User: The target is a Fido domain-containing protein.

Target sequence: MPEGLTLAEVLELHDRQIARYGGSSGLREPGLLESALAQPTQELFGQARYPSVPAQAAAYLYFISRAHAFVDANKRTALNCALVWLALHGLRLTLTPDEVFDLTLQVAQGHFSLGEVIERFEGAT

Starting nanobody: DVQLVESGGGLVQPGGSLRLSCAASGDIYIILAMGWYRQAPGKQRELVATIGVLGRTKYADSVKGRFTISRDNAKNTVYLQMNSLRPEDTAVYYCNANVITSSGNIQSYWGQGTLVTVSS

The two are predicted to dock like this:
Amino acid sequence: MPEGLTLAEVLELHDRQIARYGGSSGLREPGLLESALAQPTQELFGQARYPSVPAQAAAYLYFISRAHAFVDANKRTALNCALVWLALHGLRLTLTPDEVFDLTLQVAQGHFSLGEVIERFEGAT
Amino acid sequence: DVQLVESGGGLVQPGGSLRLSCAASGDIYIILAMGWYRQAPGKQRELVATIGVLGRTKYADSVKGRFTISRDNAKNTVYLQMNSLRPEDTAVYYCNANVITSSGNIQSYWGQGTLVTVSS
């Protein structure tokens, strides 16, 4: 049974974003990040809360971008977590990374529900 | 387009050390994995070591404990530190990268290879 992305793994992805785009590497709210990372692979009453890999990727994008736990690169990290999760399971979105980043901006601003992000990911894989 | 440039190959005595480098450039959105393969004359190309985007490493059994793969995220560069070299390590070493491009495609790229010769 695949485990989700760990805190250490997500910090590695965050470091890559800071190295590429600049900004401060601080993790301001580690508890918020840990809570966000627990959601995509959560089971409730023995059932996967997000049963498809695209739904799990959407959950990573949604919860990380909205948690805003890092000083900088929150949206870029959320996007990278989602794309990496898909790629590790042999999947890709039919959207370009720039199109997914635009979606991530809207999610961070509260313009999409998690259900809407899931539908977009499932329809684009 | 993506380019991989290897360096660091050469001639070395048994028991010696070499450090290979591979720098990736071009249309790279995410590097999913980078690593090293080798091909000796008359043999099939074989995995030596990889490092994935999440930091996980994998080594061929024949090199465990002697070779170490590492990376510099700022330079999109992967390194292979090769210690305790043996004549059977003689091969052309190829860098490989699996990337997500700006179009969202997952693509695999190879370098041109760098020769390592371990000779008594």
């Amino acid at each position: 049974m695949p485990e989700g992305l760990t805190l250490a793994e997500v910090l590695e992805l965050h470091d890559r974003q800071i190295a590429r785009y600049g900004g401060s590497s601080g993790l301001r709210e580690p508890g918020l990040l840990e809570s966000a990372l627990a959601q995509p692979t959560q089971e409730l009453f023995g059932q996967a809360r997000y049963p498809s890999v695209p739904a799990q990727a959407a959950a990573y994008l949604y919860f990380i971008s909205r948690a805003h736990a890092f000083v900088d690169a929150n949206k870029r990290t959320a996007l990278n977590c989602a794309l990496v999760w898909l790629a590790l399971h042999g999947l890709r979105l039919t959207l370009t990374p720039d199109e997914v980043f635009d979606l991530t901006l809207q999610v961070a601003q509260g313009h999409f529900s998690l259900g809407e992000v899931i539908e977009r990911f499932e329809g684009a894989t | 387009d993506v380019q991989l440039v290897e360096s660091g190959g050469g001639l070395v005595q048994p028991g010696g050390s070499l450090r290979l480098s591979c720098a990736a450039s071009g249309d790279i959105y995410i590097i999913l994995a980078m690593g090293w393969y080798r091909q000796a004359p008359g043999k099939q190309r074989e995995l030596v070591a990889t490092i994935g985007v999440l930091g996980r490493t994998k080594y061929a059994d024949s090199v465990k404990g002697r070779f170490t793969i590492s990376r510099d995220n700022a330079k999109n560069t992967v390194y292979l530190q090769m210690n305790s070299l043996r004549p059977e390590d003689t091969a052309v070493y190829y860098c490989n990268a699996n990337v997500i491009t700006s179009s969202g495609n997952i693509q695999s790229y190879w370098g041109q290879g760098t020769l390592v010769t371990v000779s008594s």

However plausible, the structures and binding effects discussed here are computed, not measured.

Consider swapping the binder's Ile28 to Met and Ile31 to Val. Does that raise, lower, or preserve binding?

Expert: It is predicted to preserve it. Both positions lie in CDR1. Residue 28 hydrogen-bonds to the target's Arg20 through its backbone, which Met does just as Ile does, and residue 31 only grazes target Arg16 either way. The starting design remains the running best.

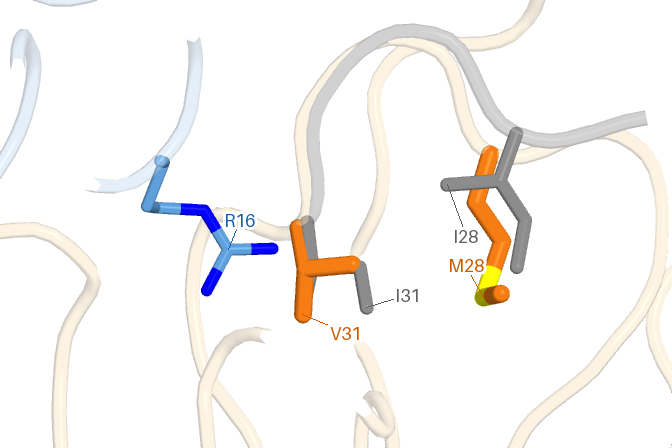
Binder swaps Ile28 to Met and Ile31 to Val with target Arg16, showing old side chains in gray, new ones in orange and target residues in blue. Throughout, dashed lines are the polar contacts of just the one model drawn; only those that persist from model to model count as bonds in the text.

User: Is the candidate with Tyr29 to Arg and Ser103 to Val a stronger binder than the running best?

Expert: No, it is predicted to be far weaker. In CDR1, Tyr29 rests against the target's Leu79, Leu83 and Pro97, while Ser103 in CDR3 makes only glancing contact. A charged Arg plausibly suits that nonpolar patch poorly, but the candidate has no reliable pose in which to check this.

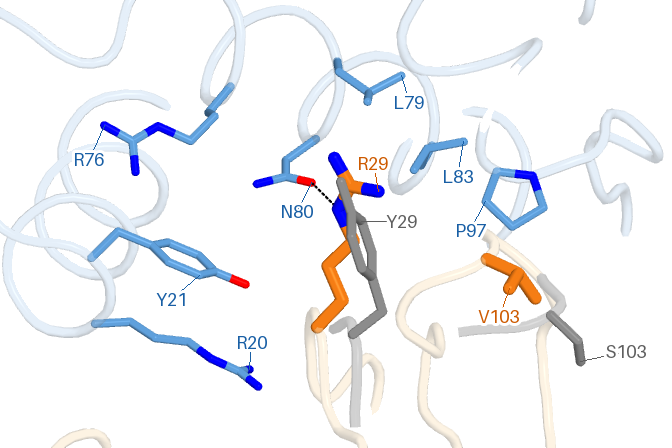
Binder swaps Tyr29 to Arg and Ser103 to Val, with target residues including Arg20, Leu79, Leu83 and Pro97.

User: I'm thinking about Ile31 to Thr and Ser102 to Ile for the binder. Worth it?

Expert: Probably not; binding is predicted to fall sharply. Ile31 only brushes target Arg16, and Ser102 in CDR3 skims target Thr96 and Pro97. No dependable pose emerges after the swaps, and such light contacts don't explain the loss.

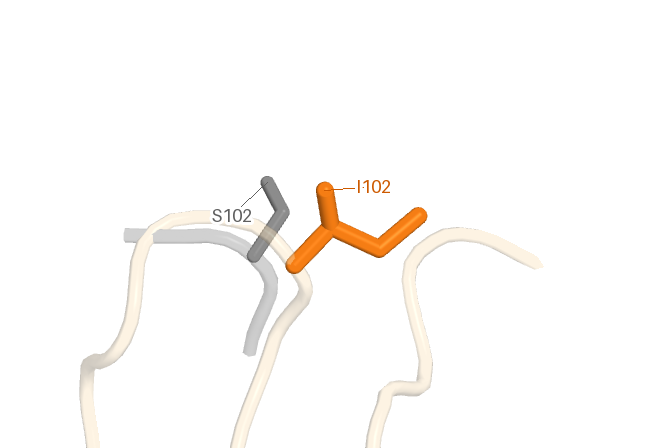
Binder swap Ser102 to Ile, with no target residue close enough to draw.

User: Consider Ile30 to Leu with Arg56 to Lys. Does binding rise, fall, or hold?

Expert: It rises in the prediction, and both swaps enter the running best. The contacts don't readily explain why. In CDR1, Ile30 lies against target Asn80, Leu83 and Val84, whereas Leu makes only faint contact. In CDR2, Lys56 gives up the salt bridge that Arg makes to target Glu9. One possible compensation is that binder Tyr29 leaves target Leu79 to pack against and hydrogen-bond with target Asn80.

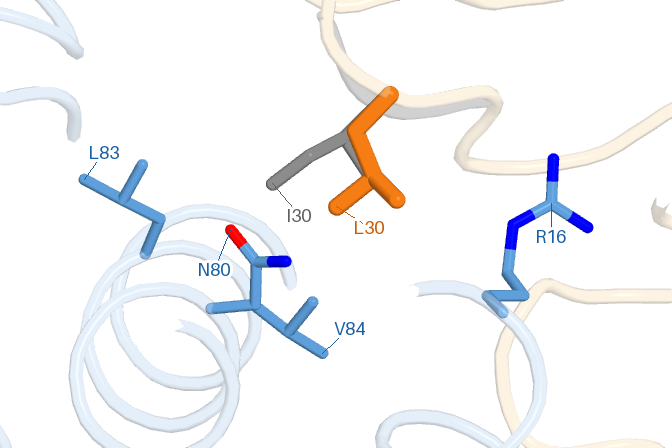
Binder swap Ile30 to Leu, with target Arg16, Asn80, Leu83 and Val84.

User: Does Ser102 to Leu with Gly104 to Ser make a stronger binder than the running best?

Expert: No, a much weaker one is predicted. Leu102 stays at the fringe of target Thr96 and Pro97. Ser104, replacing a lightly engaged Gly, hydrogen-bonds to the backbone of target Leu95 and leans on Thr96 beside it, but binder Tyr29 stops packing against target Asn80. Glycine permits unusual backbone shapes, and CDR3 may need that freedom.

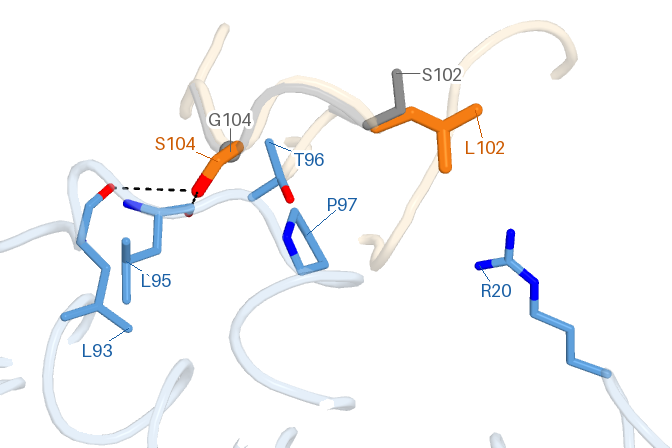
Binder swaps Ser102 to Leu and Gly104 to Ser, with target residues including Leu95, Thr96 and Pro97.

User: I'm thinking about Leu54 to Tyr and Ile100 to Leu in the binder. Worth trying?

Expert: Probably not; a large drop in binding is predicted. Leu54 in CDR2 nestles among the target's Leu5, Glu9, Leu13 and Val84, where a bulky Tyr may not fit. Ile100 in CDR3 hardly reaches target Leu83 and Pro97. With no trustworthy pose for the pair, the cause stays uncertain.

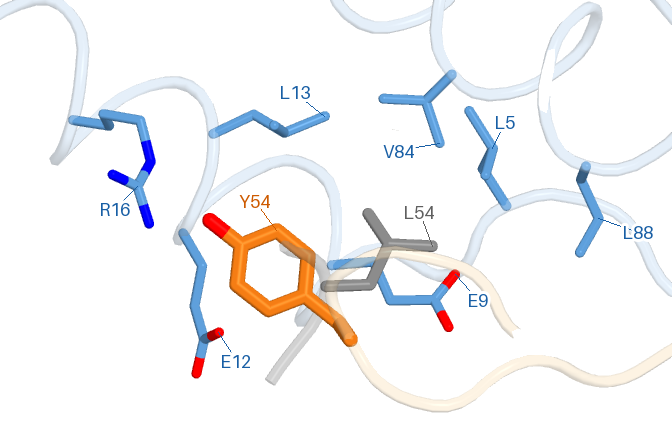
Binder swap Leu54 to Tyr, with target residues including Leu5, Glu9, Leu13 and Val84.

User: Consider Tyr29 to Thr with Ser103 to Pro. Does that raise, lower, or preserve binding?

Expert: It lowers predicted binding, and the nanobody docks differently. Thr29 hydrogen-bonds to target Arg20 but lacks Tyr's contacts with target Asn80, Leu83 and Pro97. Residue 103 moves from the edge of target Thr96 and Pro97 onto target Tyr21. Losing the large ring may remove an anchor for the earlier pose.

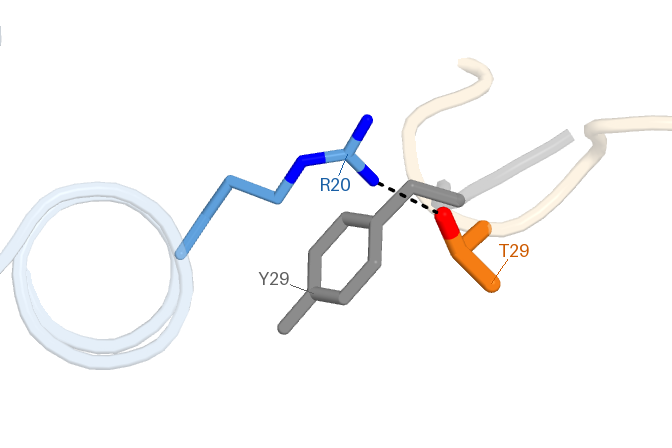
Binder swap Tyr29 to Thr beside target Arg20, with the old binder laid onto the new pose.

User: Is the candidate with Ser103 to Pro and Gly104 to Ser stronger than the running best?

Expert: No, it is computed to be far weaker. Both positions go from light contact to closer engagement: Pro103 presses on target Pro97, Val100 and Phe101, and Ser104 hydrogen-bonds to the backbone of target Leu95. However, binder Tyr29 trades target Pro97 for Phe101 and loses its backbone bond to target Arg20. CDR3 may be gaining contacts at CDR1's expense.

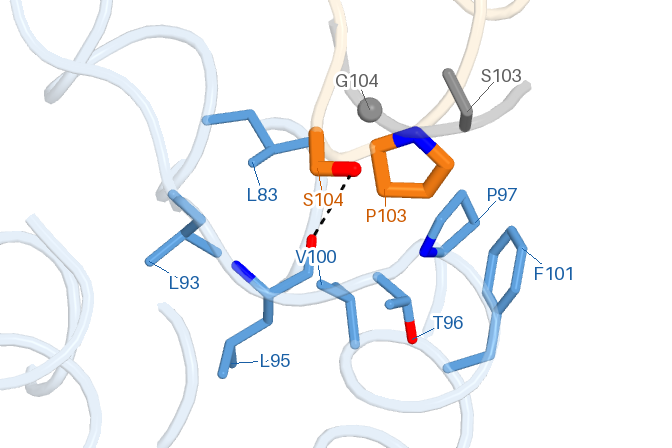
Binder swaps Ser103 to Pro and Gly104 to Ser near target Leu95, Pro97, Val100 and Phe101, with the old binder laid onto the new pose.

User: How about Leu30 to Ile and Gln107 to Glu for the binder? Worth it?

Expert: Not for binding; little change is expected, so the running best stands. Ile30 regains its packing on target Asn80, Leu83 and Val84, while binder Tyr29 shifts from target Asn80 back to Leu79. Neither Gln nor Glu at CDR3 position 107 holds a lasting contact. The tie hints that Lys56 contributes to the earlier gain, though no candidate isolates it.

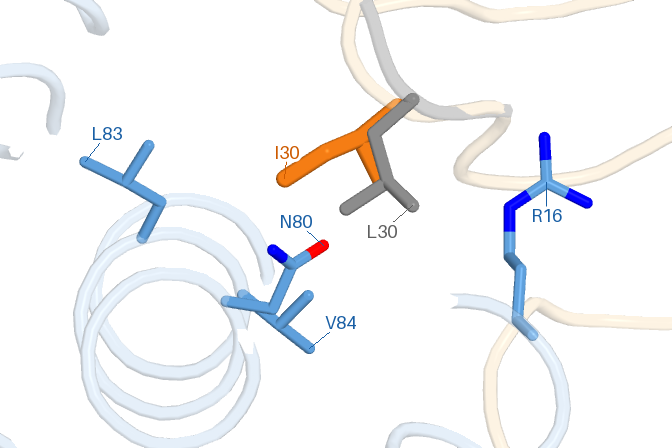
Binder swap Leu30 to Ile, with target Arg16, Asn80, Leu83 and Val84.

User: Consider Tyr29 to Met with Leu54 to Met. Does binding rise, fall, or hold?

Expert: It is predicted to fall steeply, with no convincing pose. Met is hydrophobic, but lacks the ring that Tyr29 sets against target Leu83 and Pro97, and the branched shape that Leu54 fits against target Leu13 and Val84. Shape may therefore matter at one or both sites.

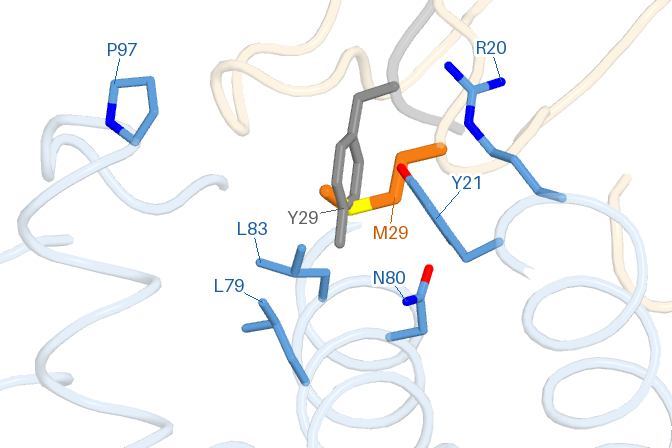
Binder swap Tyr29 to Met, with target residues including Asn80, Leu83 and Pro97.

User: Does Tyr29 to Phe with Leu32 to Ser bind more strongly than the running best?

Expert: No, far more weakly by prediction, and its placement is uncertain. Phe keeps the ring but drops the hydroxyl, Tyr29's likely link to target Asn80. Ser removes the nonpolar side chain that Leu32 in CDR1 lays on target Ala87. Either loss could be responsible.

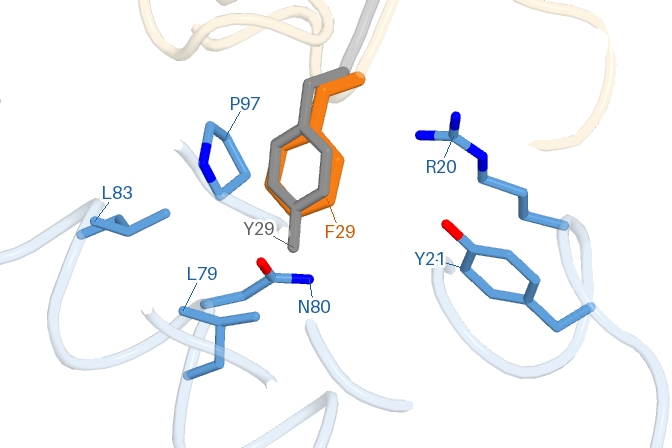
Binder swap Tyr29 to Phe near target Asn80, Leu83 and Pro97, with the candidate laid onto the earlier design's pose.

User: I'm thinking about Tyr29 to Gln and Gly104 to Trp for the binder. Worth it?

Expert: Probably not; binding is expected to fall a long way. Trp104 reaches much further than Gly, covering target Leu83, Thr96, Pro97 and Val100 and hydrogen-bonding to the backbone of target Leu95. Gln29, though, keeps none of Tyr's steady contacts. A ring supplied from CDR3 apparently cannot stand in for the one in CDR1.

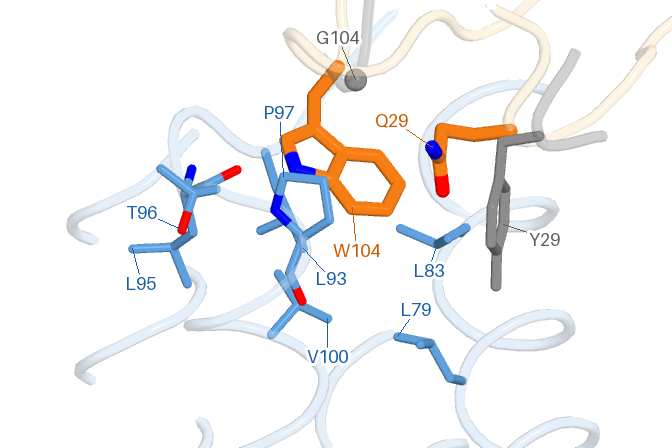
Binder swaps Tyr29 to Gln and Gly104 to Trp, with target residues including Leu83, Leu95, Thr96, Pro97 and Val100.

User: Consider Leu54 to Asn with Asn105 to Trp. Does that raise, lower, or preserve binding?

Expert: It greatly lowers predicted binding and leaves no reliable pose. A polar Asn would be a poor match for target Leu5, Leu13 and Val84, which surround Leu54. In CDR3, Asn105 just grazes target Arg92, and a bulky Trp there may add its own cost.

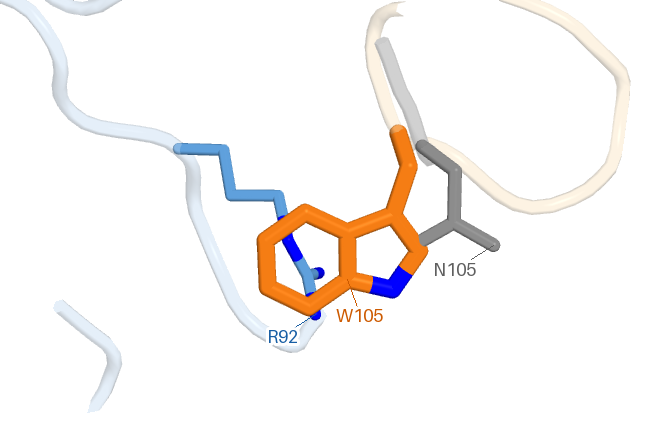
Binder swap Asn105 to Trp beside target Arg92, with the candidate laid onto the earlier design's pose.

User: Is Leu54 to Asn paired with Ile100 to Trp a stronger binder than the running best?

Expert: No, it is modelled as far weaker, again without a settled pose. Binder Ile100 only skirts target Leu83 and Pro97, though Trp could crowd its surroundings. Two heavy losses sharing Asn54 suggest that Leu's nonpolar packing matters, but each includes a second swap.

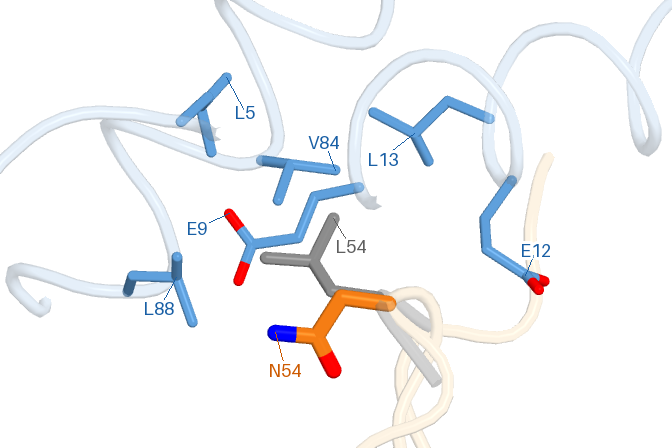
Binder swap Leu54 to Asn near target Leu5, Glu9, Leu13 and Val84, with the candidate laid onto the earlier design's pose.

User: What about the binder's Ile100 to Val and Gly104 to Ile? Worth trying?

Expert: Probably not; a large loss of binding is predicted. Both original residues sit lightly against target Pro97, and the candidate cannot be placed with confidence. A branched Ile may restrict CDR3 where Gly lets it bend, which would fit the Ser and Trp results at position 104.

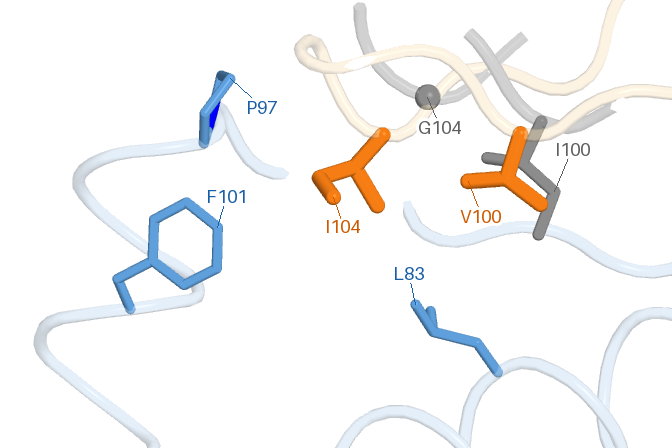
Binder swaps Ile100 to Val and Gly104 to Ile, with target Leu83, Pro97 and Phe101.

User: Consider Ser102 to Lys with Asn105 to Asp. Does binding rise, fall, or hold?

Expert: It is predicted to rise, and both swaps join the running best. Asp is about the size of Asn but negatively charged, turning a faint contact with target Arg92 into a salt bridge. Lys102, like Ser, only skims target Thr96 and Pro97. Elsewhere, binder Ala74 settles on target Ala19, and binder Ile28 loses its backbone bond to target Arg20. The salt bridge is the likeliest cause, though the swaps arrive together.

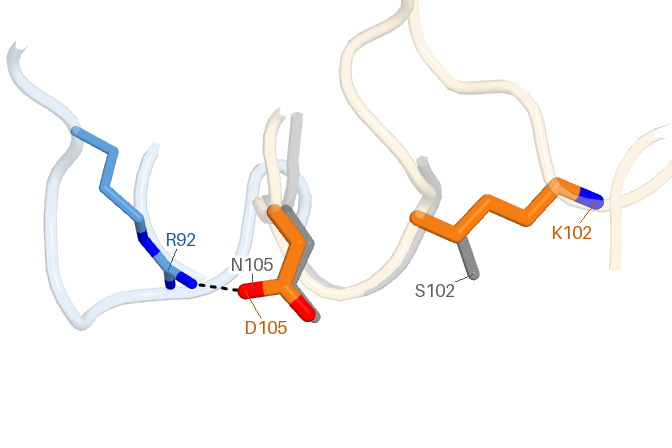
Binder swaps Ser102 to Lys and Asn105 to Asp, with target Arg92.

User: Is the candidate with Ile31 to Val and Asp105 to Ser stronger than the running best?

Expert: No, much weaker binding is predicted. Neutral Ser105 cannot keep the salt bridge to target Arg92, and binder Ala74 comes off target Ala19. Val31 brushes target Arg16 as Ile does, and appears tolerated in the first candidate, so suspicion falls mainly on the lost charge.

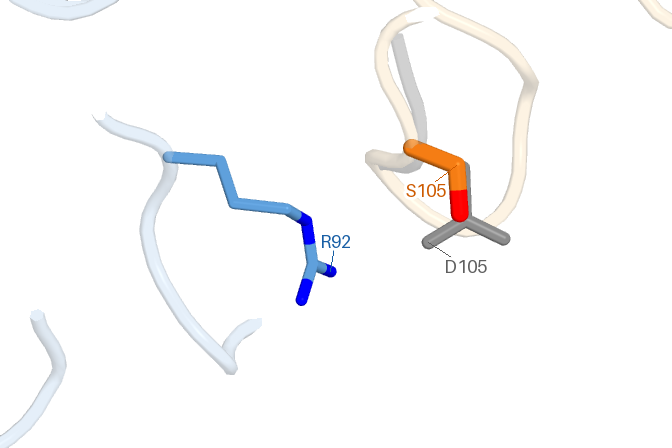
Binder swap Asp105 to Ser, with target Arg92.

User: I'm thinking about Thr57 to Ile and Gln107 to Arg for the binder. Worth it?

Expert: Probably, yes. A large gain in binding is predicted, and both swaps are kept. Neither position 57 in CDR2 nor 107 in CDR3 touches the target steadily, before or after, so the contacts don't explain it. An indirect effect on loop shape or overall charge is possible.

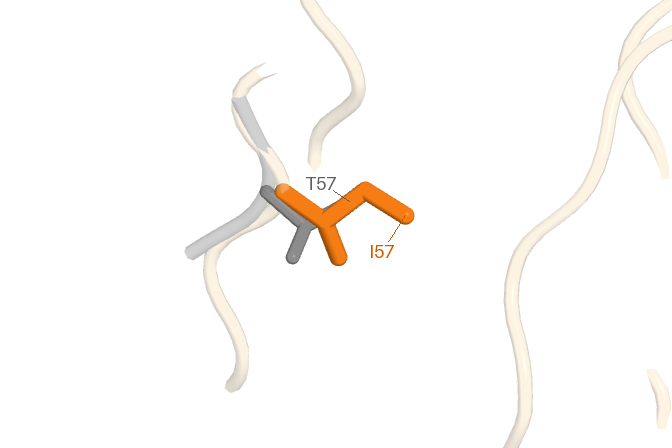
Binder swap Thr57 to Ile, with no target residue close enough to draw.

User: Which design is best overall, and what does this target want from a binder?

Expert: The best carries Ile30 to Leu, Arg56 to Lys, Thr57 to Ile, Ser102 to Lys, Asn105 to Asp and Gln107 to Arg. It is predicted to bind far better than the start, with a confidently modelled interface.

Its sequence: DVQLVESGGGLVQPGGSLRLSCAASGDIYLILAMGWYRQAPGKQRELVATIGVLGKIKYADSVKGRFTISRDNAKNTVYLQMNSLRPEDTAVYYCNANVITKSGDIRSYWGQGTLVTVSS

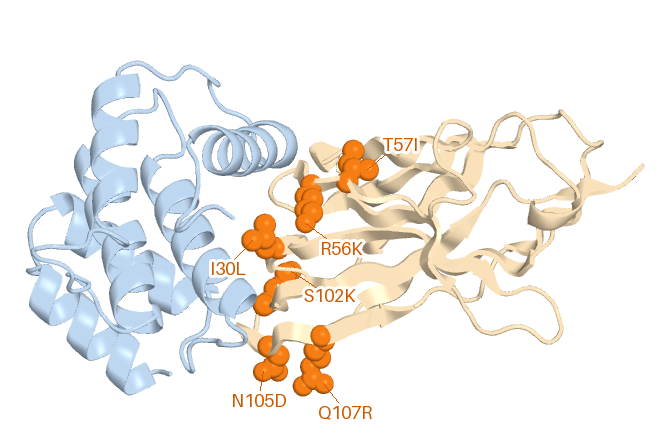
The whole final complex, with the target in pale blue, the binder in pale orange and side chains that differ from the start as orange spheres.

The predictions favor well-fitted nonpolar side chains against the target's helices. Binder Tyr29 lies on target Asn80, Leu83 and Pro97 and hydrogen-bonds to target Arg76 and Asn80, with binder Leu30 alongside on target Arg16 and Asn80. Binder Val53 and Leu54 cover target Leu13 and Val84, while binder Leu32 and Ile106 meet target Ala87.

Around that core, they favor complementary polar groups. Target Arg92 takes a salt bridge from binder Asp105 and hydrogen bonds from the backbone of binder Ser103 and Gly104. In the binder's framework, Arg71 pairs with target Glu12, Asn73 and Asn76 engage target Arg16, and the Ala74 backbone bonds to target Arg20. Binder Ile57 and Arg107 are favored as a pair, for reasons that remain unclear.

Since every swap comes with a partner, single-position lessons are inferences. Still, the predictions favor keeping the binder's Tyr29, Leu54, Gly104 and an acidic residue at 105, and avoiding extra CDR3 contacts that come at the cost of Tyr29's.